# Editing an antibody Fv against an Aureimonas toxin

The target is a toxin from unclassified Aureimonas, possibly a single domain of it.

Target sequence: MDGYRLTDIADKRLADIYAYSLLRFGKAPARTYFLGLHEAFNRIVAHPELGRLVEGRSRTRRLVHRRHSIFYEVDTIGVLILDILGAGQDPELHDPQS

Starting Fv, numbered sequentially along each chain: VH: EVQLVQSGPELKKPGASVKVSCKASGYTYTILLMNWVRQAPGQGLEWMGWILRIGRDTTYADDFKGRFVFSLDTSVSTAYLQISSLKAEDTAVYYCERSSASGNWGQGTLVTVSS VL: DIQVTQSPSSLSASVGDRVTITCITSTDISTKLNWYQQKPGKVPKLLISGATFLQPGVPSRFSGSGSGTDFTLTISSLQPEDVATYYCLQYNGELSTFGQGTKVEIK

A model of the two together, with the target as the first chain:
């Protein structure tokens, strides 16, 4: 497993997260958070089982990173980042935090 | 495995310009950010800055503001470093680097600037 | 700008020795520090991310420790293939900074 790729939805979400962070908090905090997400994607590549299986889905996993949940699956090519949702958008946040 | 393949070595005179390319190839080649790193002969690594695909947002370390310009062409999965008004002190190997678990560094591009 | 002071600049040790390399930063960077290895004639390779996280495929004799301003890379038992220059990189905030490097040689 040699890397990750993003769906069009995840790519747009990542762009929106960075743009929002830049406007609200400035360049340094936005960069730090963005690099943290990148580091989390790399951890998923190294350890694909880190995320919890999403209830009702056999291939989808969720990893929480700070204020966002990273939804992904693993296929023959590698890790596919499906979506990145904030706390108010993640239906799995009904459950107790890990 | 993602490979970053850089353009070949360049020999230039002072005052000229050079454009180093860094092409991502392989299954997973999303260029979310690209770092550029310089290494002068016999010297350590110098972080030059980075470019994000998002809005082509750039950040340059102080020593690289001005003559050094990062750009991206996502249609061909290629990042570029352009150096204008070349000086002898620009002689170095220039690396592109994607932060990932598997050593996503380009092979380096030697730029030599001499009269 | 966050300054990084790496020490020593070079060292020579015997196979089997414990080797310690330090990086000290001018301000608290939490754990936002990576360690890289560059063997002669090769491109740099990421060994440790986030101060302590050993990368896949890196031998377990390598470890990282520290937070805040003081960071250490340790090679518990130096091997001939560990001859290289080692660099830390701080990535806290808007800019990154490499340490000056530590050249490791075998006696």
């Amino acid at each position: 497993m040699d890397g990750y790729r993003l769906t069009d939805i995840a790519d747009k979400r990542l762009a929106d997260i960075y743009a929002y962070s830049l406007l609200r908090f400035g360049k340094a905090p936005a960069r730090t958070y963005f690099l943290g997400l990148h580091e989390a994607f790399n951890r998923i590549v190294a350890h694909p089982e880190l995320g919890r299986l999403v209830e009702g889905r056999s291939r989808t996993r969720r990893l929480v990173h700070r204020r966002h949940s990273i939804f992904y699956e693993v296929d023959t090519i590698g890790v596919l980042i499906l979506d990145i949702l904030g706390a108010g958008q993640d239906p799995e946040l009904h459950d107790p935090q890990s | 495995e993602v490979q970053l393949v850089q353009s070949g070595p360049e020999l230039k005179k002072p005052g000229a310009s050079v454009k180093v390319s860094c092409k991502a190839s392989g299954y997973t080649y999303t260029i979310l950010l690209m770092n550029w790193v310089r290494q002068a002969p016999g010297q350590g690594l110098e972080w030059m800055g980075w470019i994000l695909r998002i809005g082509r947002d750039t950040t340059y370390a102080d020593d690289f503001k001005g003559r050094f310009v990062f750009s991206l062409d996502t249609s061909v999965s290629t990042a570029y470093l352009q150096i204008s008004s070349l000086k002898a002190e620009d002689t170095a190997v220039y690396y592109c680097e994607r932060s990932s678990a598997s050593g996503n560094w380009g092979q380096g591009t030697l730029v030599t600037v001499s009269s | 700008d966050i300054q990084v002071t790496q020490s020593p600049s070079s060292l020579s040790a015997s196979v089997g020795d414990r080797v310690t390399i330090t990086c000290i930063t001018s301000t608290d960077i939490s754990t936002k520090l990576n360690w890289y290895q560059q063997k002669p004639g090769k491109v740099p390779k990421l060994l440790i991310s986030g101060a302590t996280f050993l990368q896949p495929g890196v031998p377990s004799r390598f470890s990282g420790s520290g937070s805040g301003t003081d960071f250490t890379l340790t090679i518990s038992s130096l091997q001939p293939e560990d001859v290289a220059t080692y660099y830390c990189l701080q990535y806290n905030g808007e800019l990154s900074t490499f340490g000056q490097g530590t050249k490791v040689e075998i006696k």

All structures and binding effects here are model predictions, not experimental findings.

## Heavy-chain S102Y

In the prediction, S102Y appears to be neutral. This CDR-H3 serine only grazes target D2, whereas tyrosine lies against target N42 and V45. The added contact brings no clear benefit, and the starting sequence remains the working design.

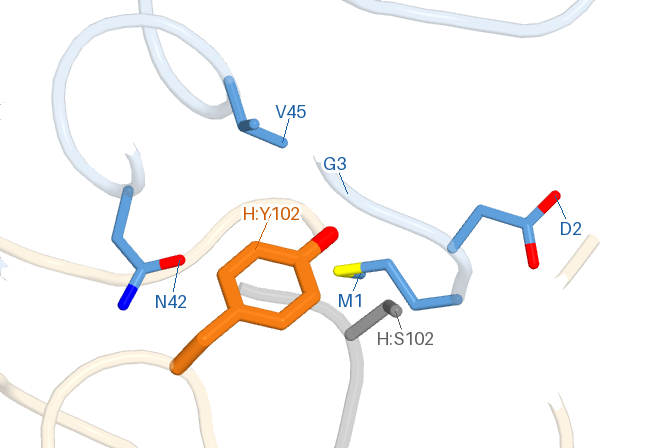
Heavy-chain S102Y near target D2, N42 and V45, with the old side chain gray, the new one orange and target residues blue. In every panel, a dashed line is a polar contact in that particular model; the text goes by what most predictions agree on, which may be fewer bonds.

## Heavy-chain T58S/S102N

Computed against the working design, T58S/S102N is flat for binding and is not kept. CDR-H2 position 58 hydrogen-bonds to target K27 through its backbone, which serine does just as threonine did. N102 finds no steady partner, but the serine it replaces had little contact to lose.

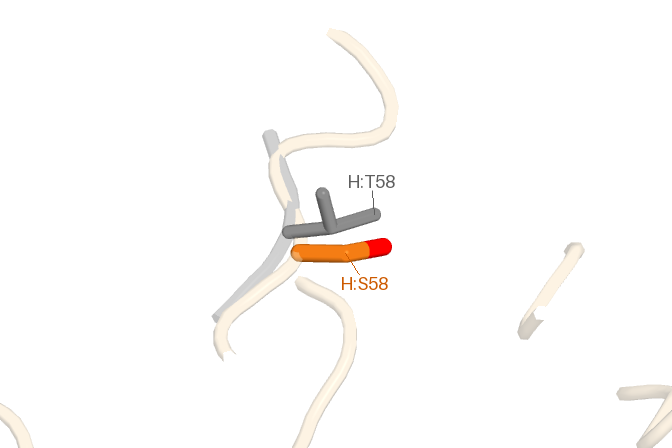
Heavy-chain T58S, with no target residue near enough to draw.

## Light-chain Y91K

Introducing Y91K is predicted to raise binding greatly, and this candidate becomes the working design. The CDR-L3 tyrosine hydrogen-bonded to target E39, while the lysine only brushes it. The pose shifts, however, bringing heavy-chain Y29 against target D2, G3 and Y4. A positive charge near E39 and this new seating may both help, although the local contact alone does not explain the gain.

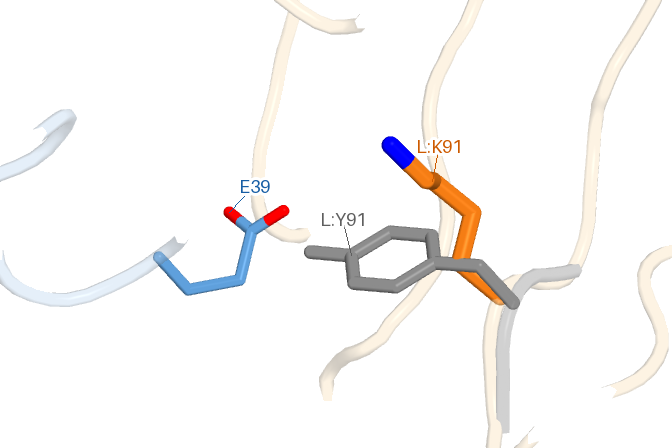
Light-chain Y91K beside target E39.

## Heavy-chain T30I/R53E

What is modeled here is T30I/R53E, and it appears to impair binding severely. In the working design, CDR-H1 T30 hydrogen-bonds to the target strand backbone at Y4 and L6, and CDR-H2 R53 forms a salt bridge with target D11. Isoleucine lacks a hydroxyl, and glutamate would repel D11. Either could be responsible, but the candidate cannot be placed reliably, so its contacts are unknown. It is discarded.

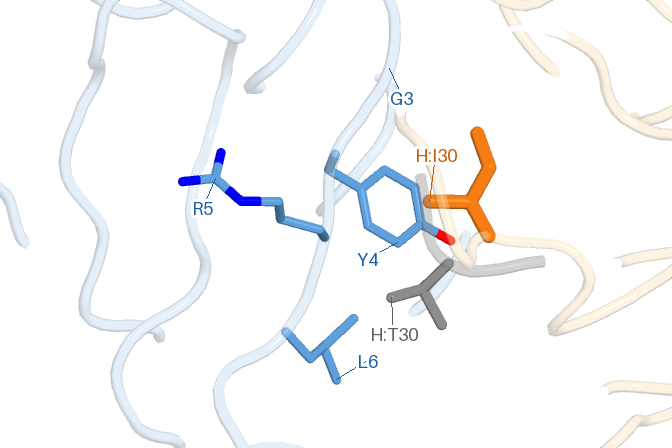
Heavy-chain T30I with target G3, Y4, R5 and L6.

## Heavy-chain L32F/W50R

The predicted outcome of L32F/W50R is a gain in binding, and both edits enter the working design. In CDR-H1, phenylalanine keeps leucine's contacts with target Y4, F34 and F41 and trades target L14 for H38. These aromatic surroundings plausibly suit another ring. In CDR-H2, arginine rests against target L35 as tryptophan did, despite bringing a like charge near target R31. This candidate cannot apportion the credit.

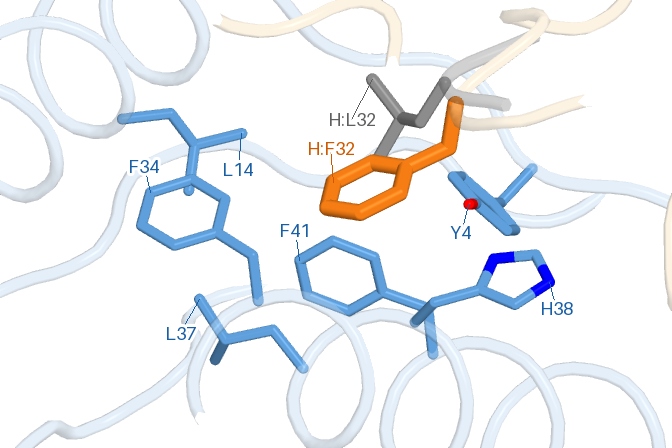
Heavy-chain L32F among target Y4, L14, F34, H38 and F41.

## Heavy-chain I31L/S102Y

According to the model, I31L/S102Y appears to boost binding, and the pair is carried forward. CDR-H1 position 31 makes no steady target contact with either side chain. Y102 now nestles against target D2 and A46, and its backbone and that of heavy-chain A101 hydrogen-bond to D2. Since S102Y alone was neutral earlier, the gain may depend on the altered pose or on an indirect effect of L31.

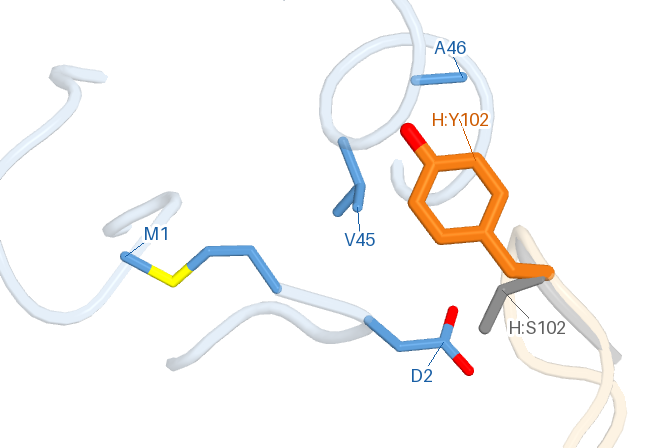
Heavy-chain S102Y with target M1, D2, V45 and A46.

## Heavy-chain G103D

Compared with the working design, G103D is computed to be negative for binding and is dropped. The CDR-H3 glycine lightly touches target D2, while aspartate has no stable contact. Heavy-chain R98, S100 and A101 lose their hydrogen bonds to D2, suggesting that the loop needs glycine's flexibility or tolerates another acid poorly.

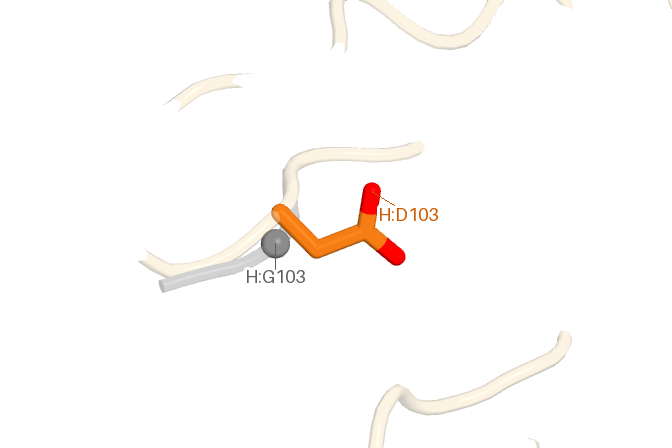
Heavy-chain G103D, with no target residue within drawing range.

## Heavy-chain G103R/N104S

Introducing G103R/N104S is expected to lower binding sharply, so neither edit is kept. R103 forms a salt bridge with target D2, and S104 gives up asparagine's faint contact with it. Yet heavy-chain S100 and A101 again lose their bonds to D2. With both charges at position 103 appearing in weaker candidates, loop shape may matter more than charge pairing.

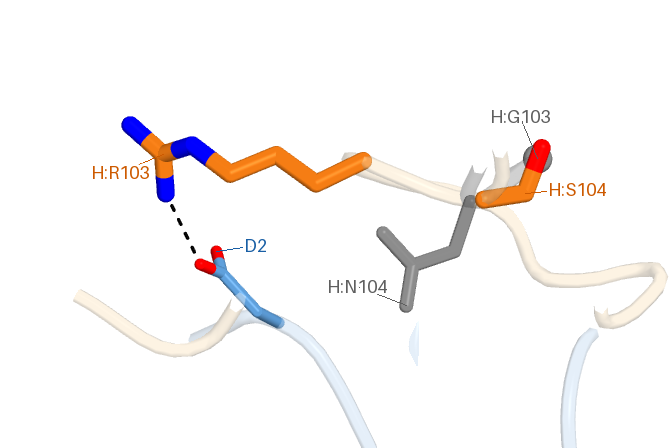
Heavy-chain G103R/N104S near target D2.

## Heavy-chain Y29N/L52F

The model of Y29N/L52F shows greatly impaired binding, and the working design stands. CDR-H1 Y29 covers target D2, G3 and Y4 and hydrogen-bonds to the D2 backbone. Asparagine bonds to the target L6 backbone instead, and heavy-chain T30 loses its strand pairing. In CDR-H2, F52 adds target F34 and L35 to leucine's contact with R31, which apparently does not compensate.

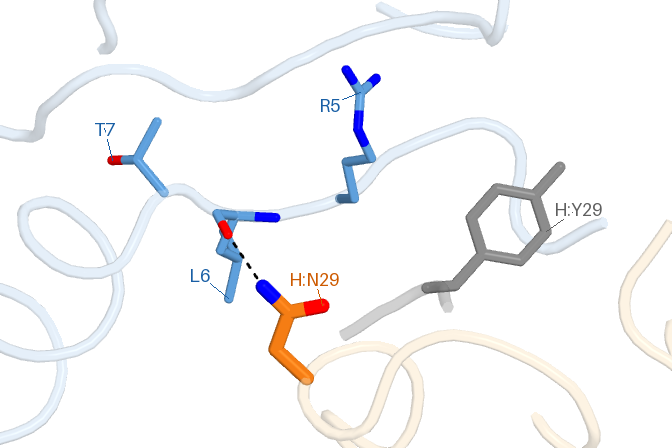
Heavy-chain Y29N with target R5, L6 and T7.

## Heavy-chain S99Y

The computed outcome of S99Y is a large loss of binding, and it is set aside. This CDR-H3 serine hydrogen-bonds through its backbone to target H38 and N42. Tyrosine keeps the N42 bond, leans on H38 and bonds to target E39, but heavy-chain T30 loses its bonds to the target strand. The extra bulk probably disturbs the fit beyond its own site.

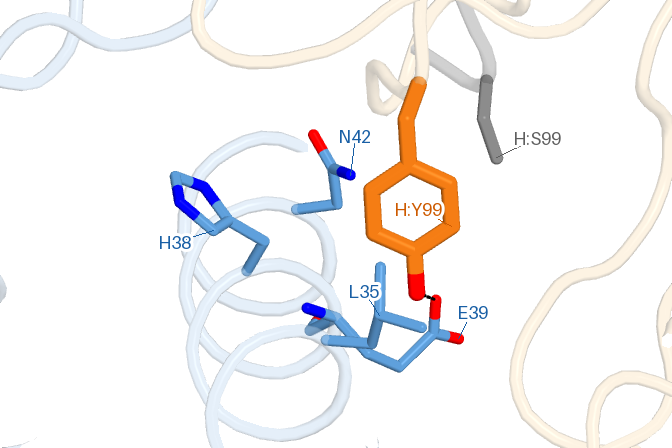
Heavy-chain S99Y with target L35, H38, E39 and N42.

## Heavy-chain Y29G/R98K

In the prediction, Y29G/R98K appears to compromise binding and is not adopted. Glycine lacks tyrosine's broad surface and merely skims target Y4 and R5. In CDR-H3, lysine loses arginine's hydrogen bond to the target D2 backbone and only grazes target H38. Both edits remove contacts with D2, so either may contribute.

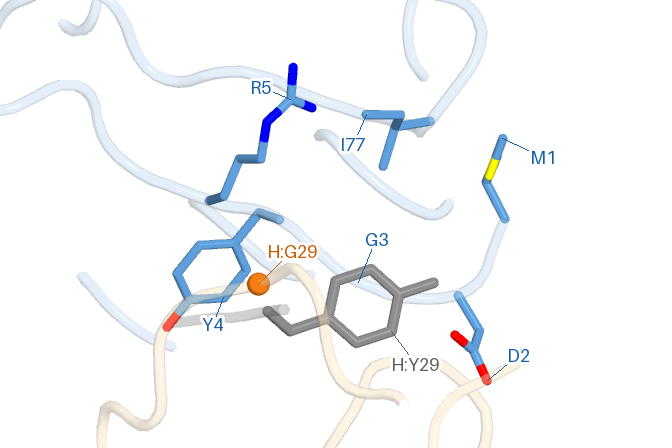
Heavy-chain Y29G with target D2, G3, Y4, R5 and I77.

## Heavy-chain Y29D/R50L

Computed against the working design, Y29D/R50L is negative for binding and is dropped. L50 retains the contact with target L35 and removes the like charge near target R31. D29, however, holds no steady contact, and heavy-chain T30 loses its backbone pairing with target Y4. Any relief of repulsion seems to be outweighed.

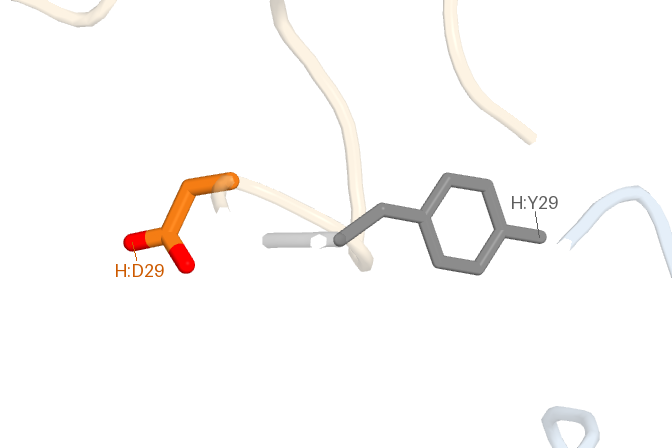
Heavy-chain Y29D, with no target residue close enough to show.

## Heavy-chain S100I/G103H

Introducing S100I/G103H is predicted to lower binding substantially, and the pair is discarded. Isoleucine cannot supply serine's side-chain hydrogen bond to target D2, and H103 finds no lasting partner. Heavy-chain R98 and A101 also release D2, consistent with a loop that needs small residues here.

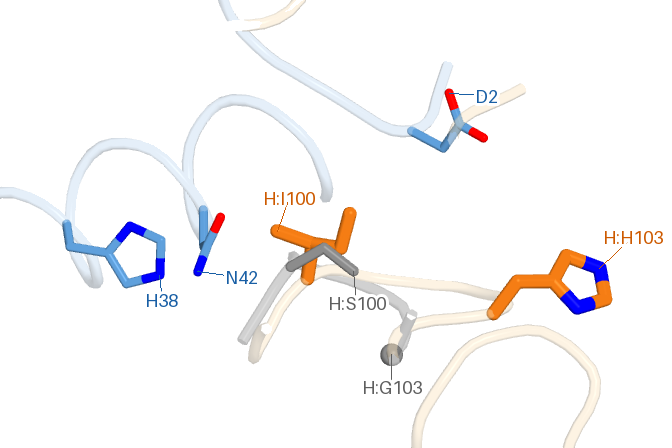
Heavy-chain S100I/G103H with target D2, H38 and N42.

## Heavy-chain R50W

What is modeled here is the reversion R50W, and it appears to impair binding severely, so arginine stays. Tryptophan lies against target R31 and L35 without charge repulsion, yet heavy-chain A101 and Y102 lose their backbone bonds to target D2. This single edit shows that R50 is favored over tryptophan in this background, perhaps because it permits a better overall pose.

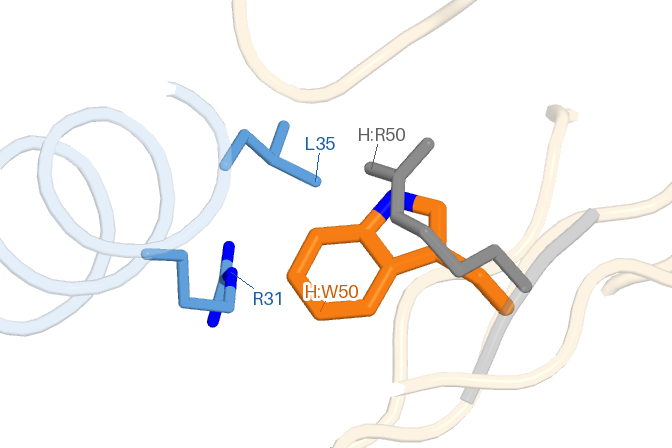
Heavy-chain R50W beside target R31 and L35.

## Heavy-chain Y29S/S100N

The expected outcome of Y29S/S100N is a steep loss of binding, and neither edit is retained. S29 gives up tyrosine's contacts and only brushes target L6, while heavy-chain T30 loses its strand bonds. N100, although polar, fails to reproduce serine's bond to target D2. Both CDR-H1 and CDR-H3 thus seem to loosen their hold.

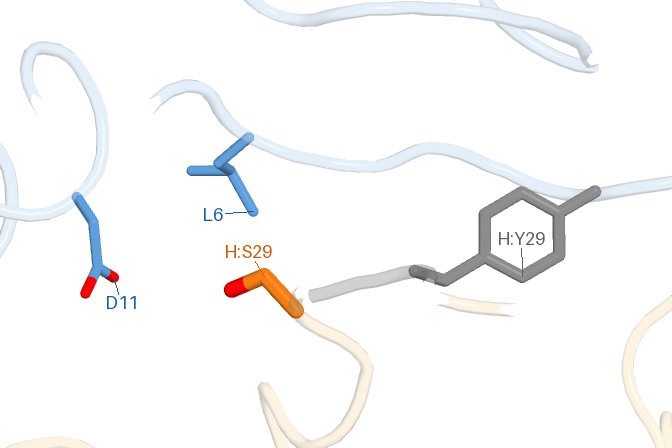
Heavy-chain Y29S with target L6 and D11.

## Heavy-chain S99R

According to the model, S99R appears to compromise binding heavily and is rejected. The backbone bonds to target H38 and N42 survive, but heavy-chain S100, A101 and Y102 lose theirs to target D2. As with tyrosine, a large side chain here seems to disrupt contacts elsewhere.

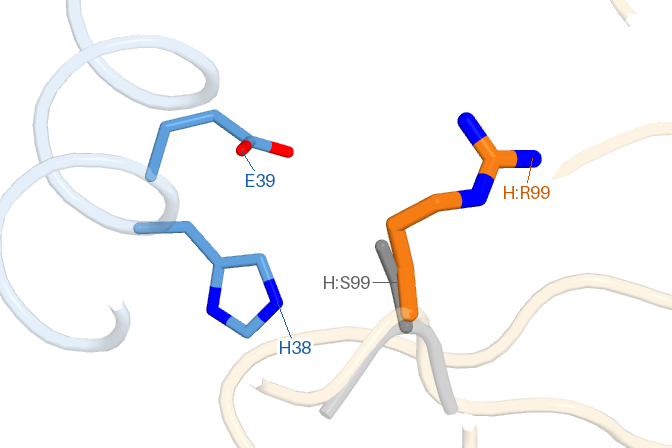
Heavy-chain S99R near target H38 and E39.

## Heavy-chain Y102F

Compared with the working design, Y102F is computed to be flat for binding, and tyrosine stays. Phenylalanine preserves the backbone bond to target D2 and the packing against D2 and A46, so the hydroxyl appears dispensable.

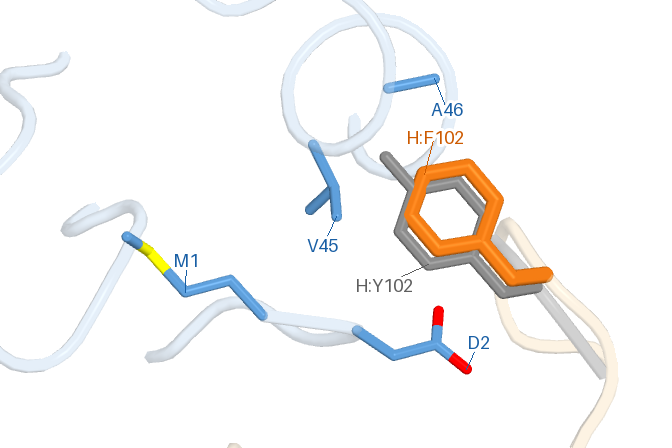
Heavy-chain Y102F with target M1, D2, V45 and A46.

## Heavy-chain S100T/A101I

Introducing S100T/A101I is predicted to lower binding, and the pair is not kept. Threonine has a hydroxyl but loses serine's bond to target D2. Isoleucine still touches target N42 and trades V45 for A46, but loses alanine's backbone bond to D2. Heavy-chain R98 and Y102 lose their D2 bonds too, suggesting that branched side chains fit this loop poorly.

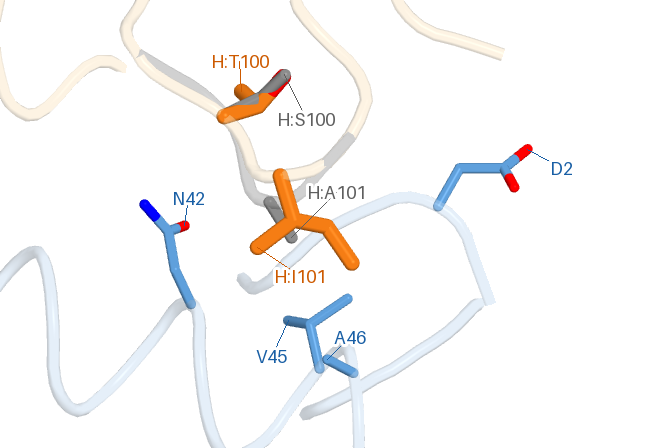
Heavy-chain S100T/A101I with target D2, N42, V45 and A46.

## What this target wants from a binder

The best design carries heavy-chain I31L/L32F/W50R/S102Y and light-chain Y91K. It has a confidently modeled interface and is predicted to bind far better than the starting Fv.

Final sequence: VH: EVQLVQSGPELKKPGASVKVSCKASGYTYTLFLMNWVRQAPGQGLEWMGRILRIGRDTTYADDFKGRFVFSLDTSVSTAYLQISSLKAEDTAVYYCERSSAYGNWGQGTLVTVSS VL: DIQVTQSPSSLSASVGDRVTITCITSTDISTKLNWYQQKPGKVPKLLISGATFLQPGVPSRFSGSGSGTDFTLTISSLQPEDVATYYCLQKNGELSTFGQGTKVEIK

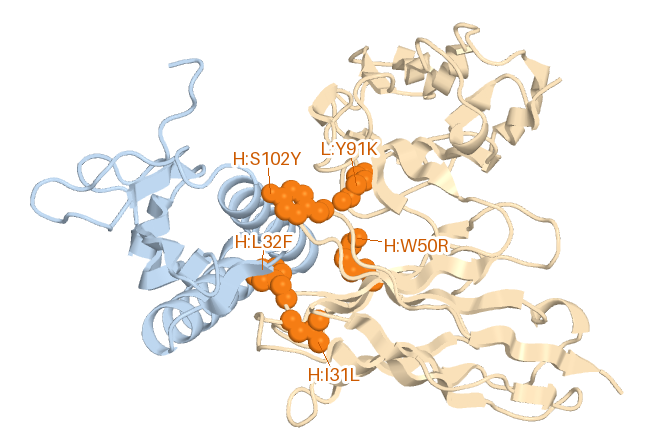
The final complex, with the target pale blue, the binder pale orange and side chains that differ from the start as orange spheres.

The predictions favor a binder that holds the target's N-terminal segment and a helical face together. Heavy-chain Y29 supplies a broad ring over target D2 to Y4, and T30 hydrogen-bonds along the strand. Heavy-chain R98, S100, A101 and Y102 surround target D2 with hydrogen bonds, with small residues apparently preferred at 99, 100, 101 and 103 and either tyrosine or phenylalanine accepted at 102.

Along the helices, heavy-chain F32 sits among aromatic target residues, and arginine is favored over tryptophan at position 50. In the final model, light-chain K91 pairs with target E39, heavy-chain R53 with target D11, and both heavy-chain D57 and light-chain E94 with target R31.

The predictions argue against enlarging the small CDR-H3 residues and, less directly because those edits came in pairs, against shrinking heavy-chain Y29 or changing T30 and R53 together. A new local contact is unlikely to help if it costs the bonds to target D2 or the adjoining strand.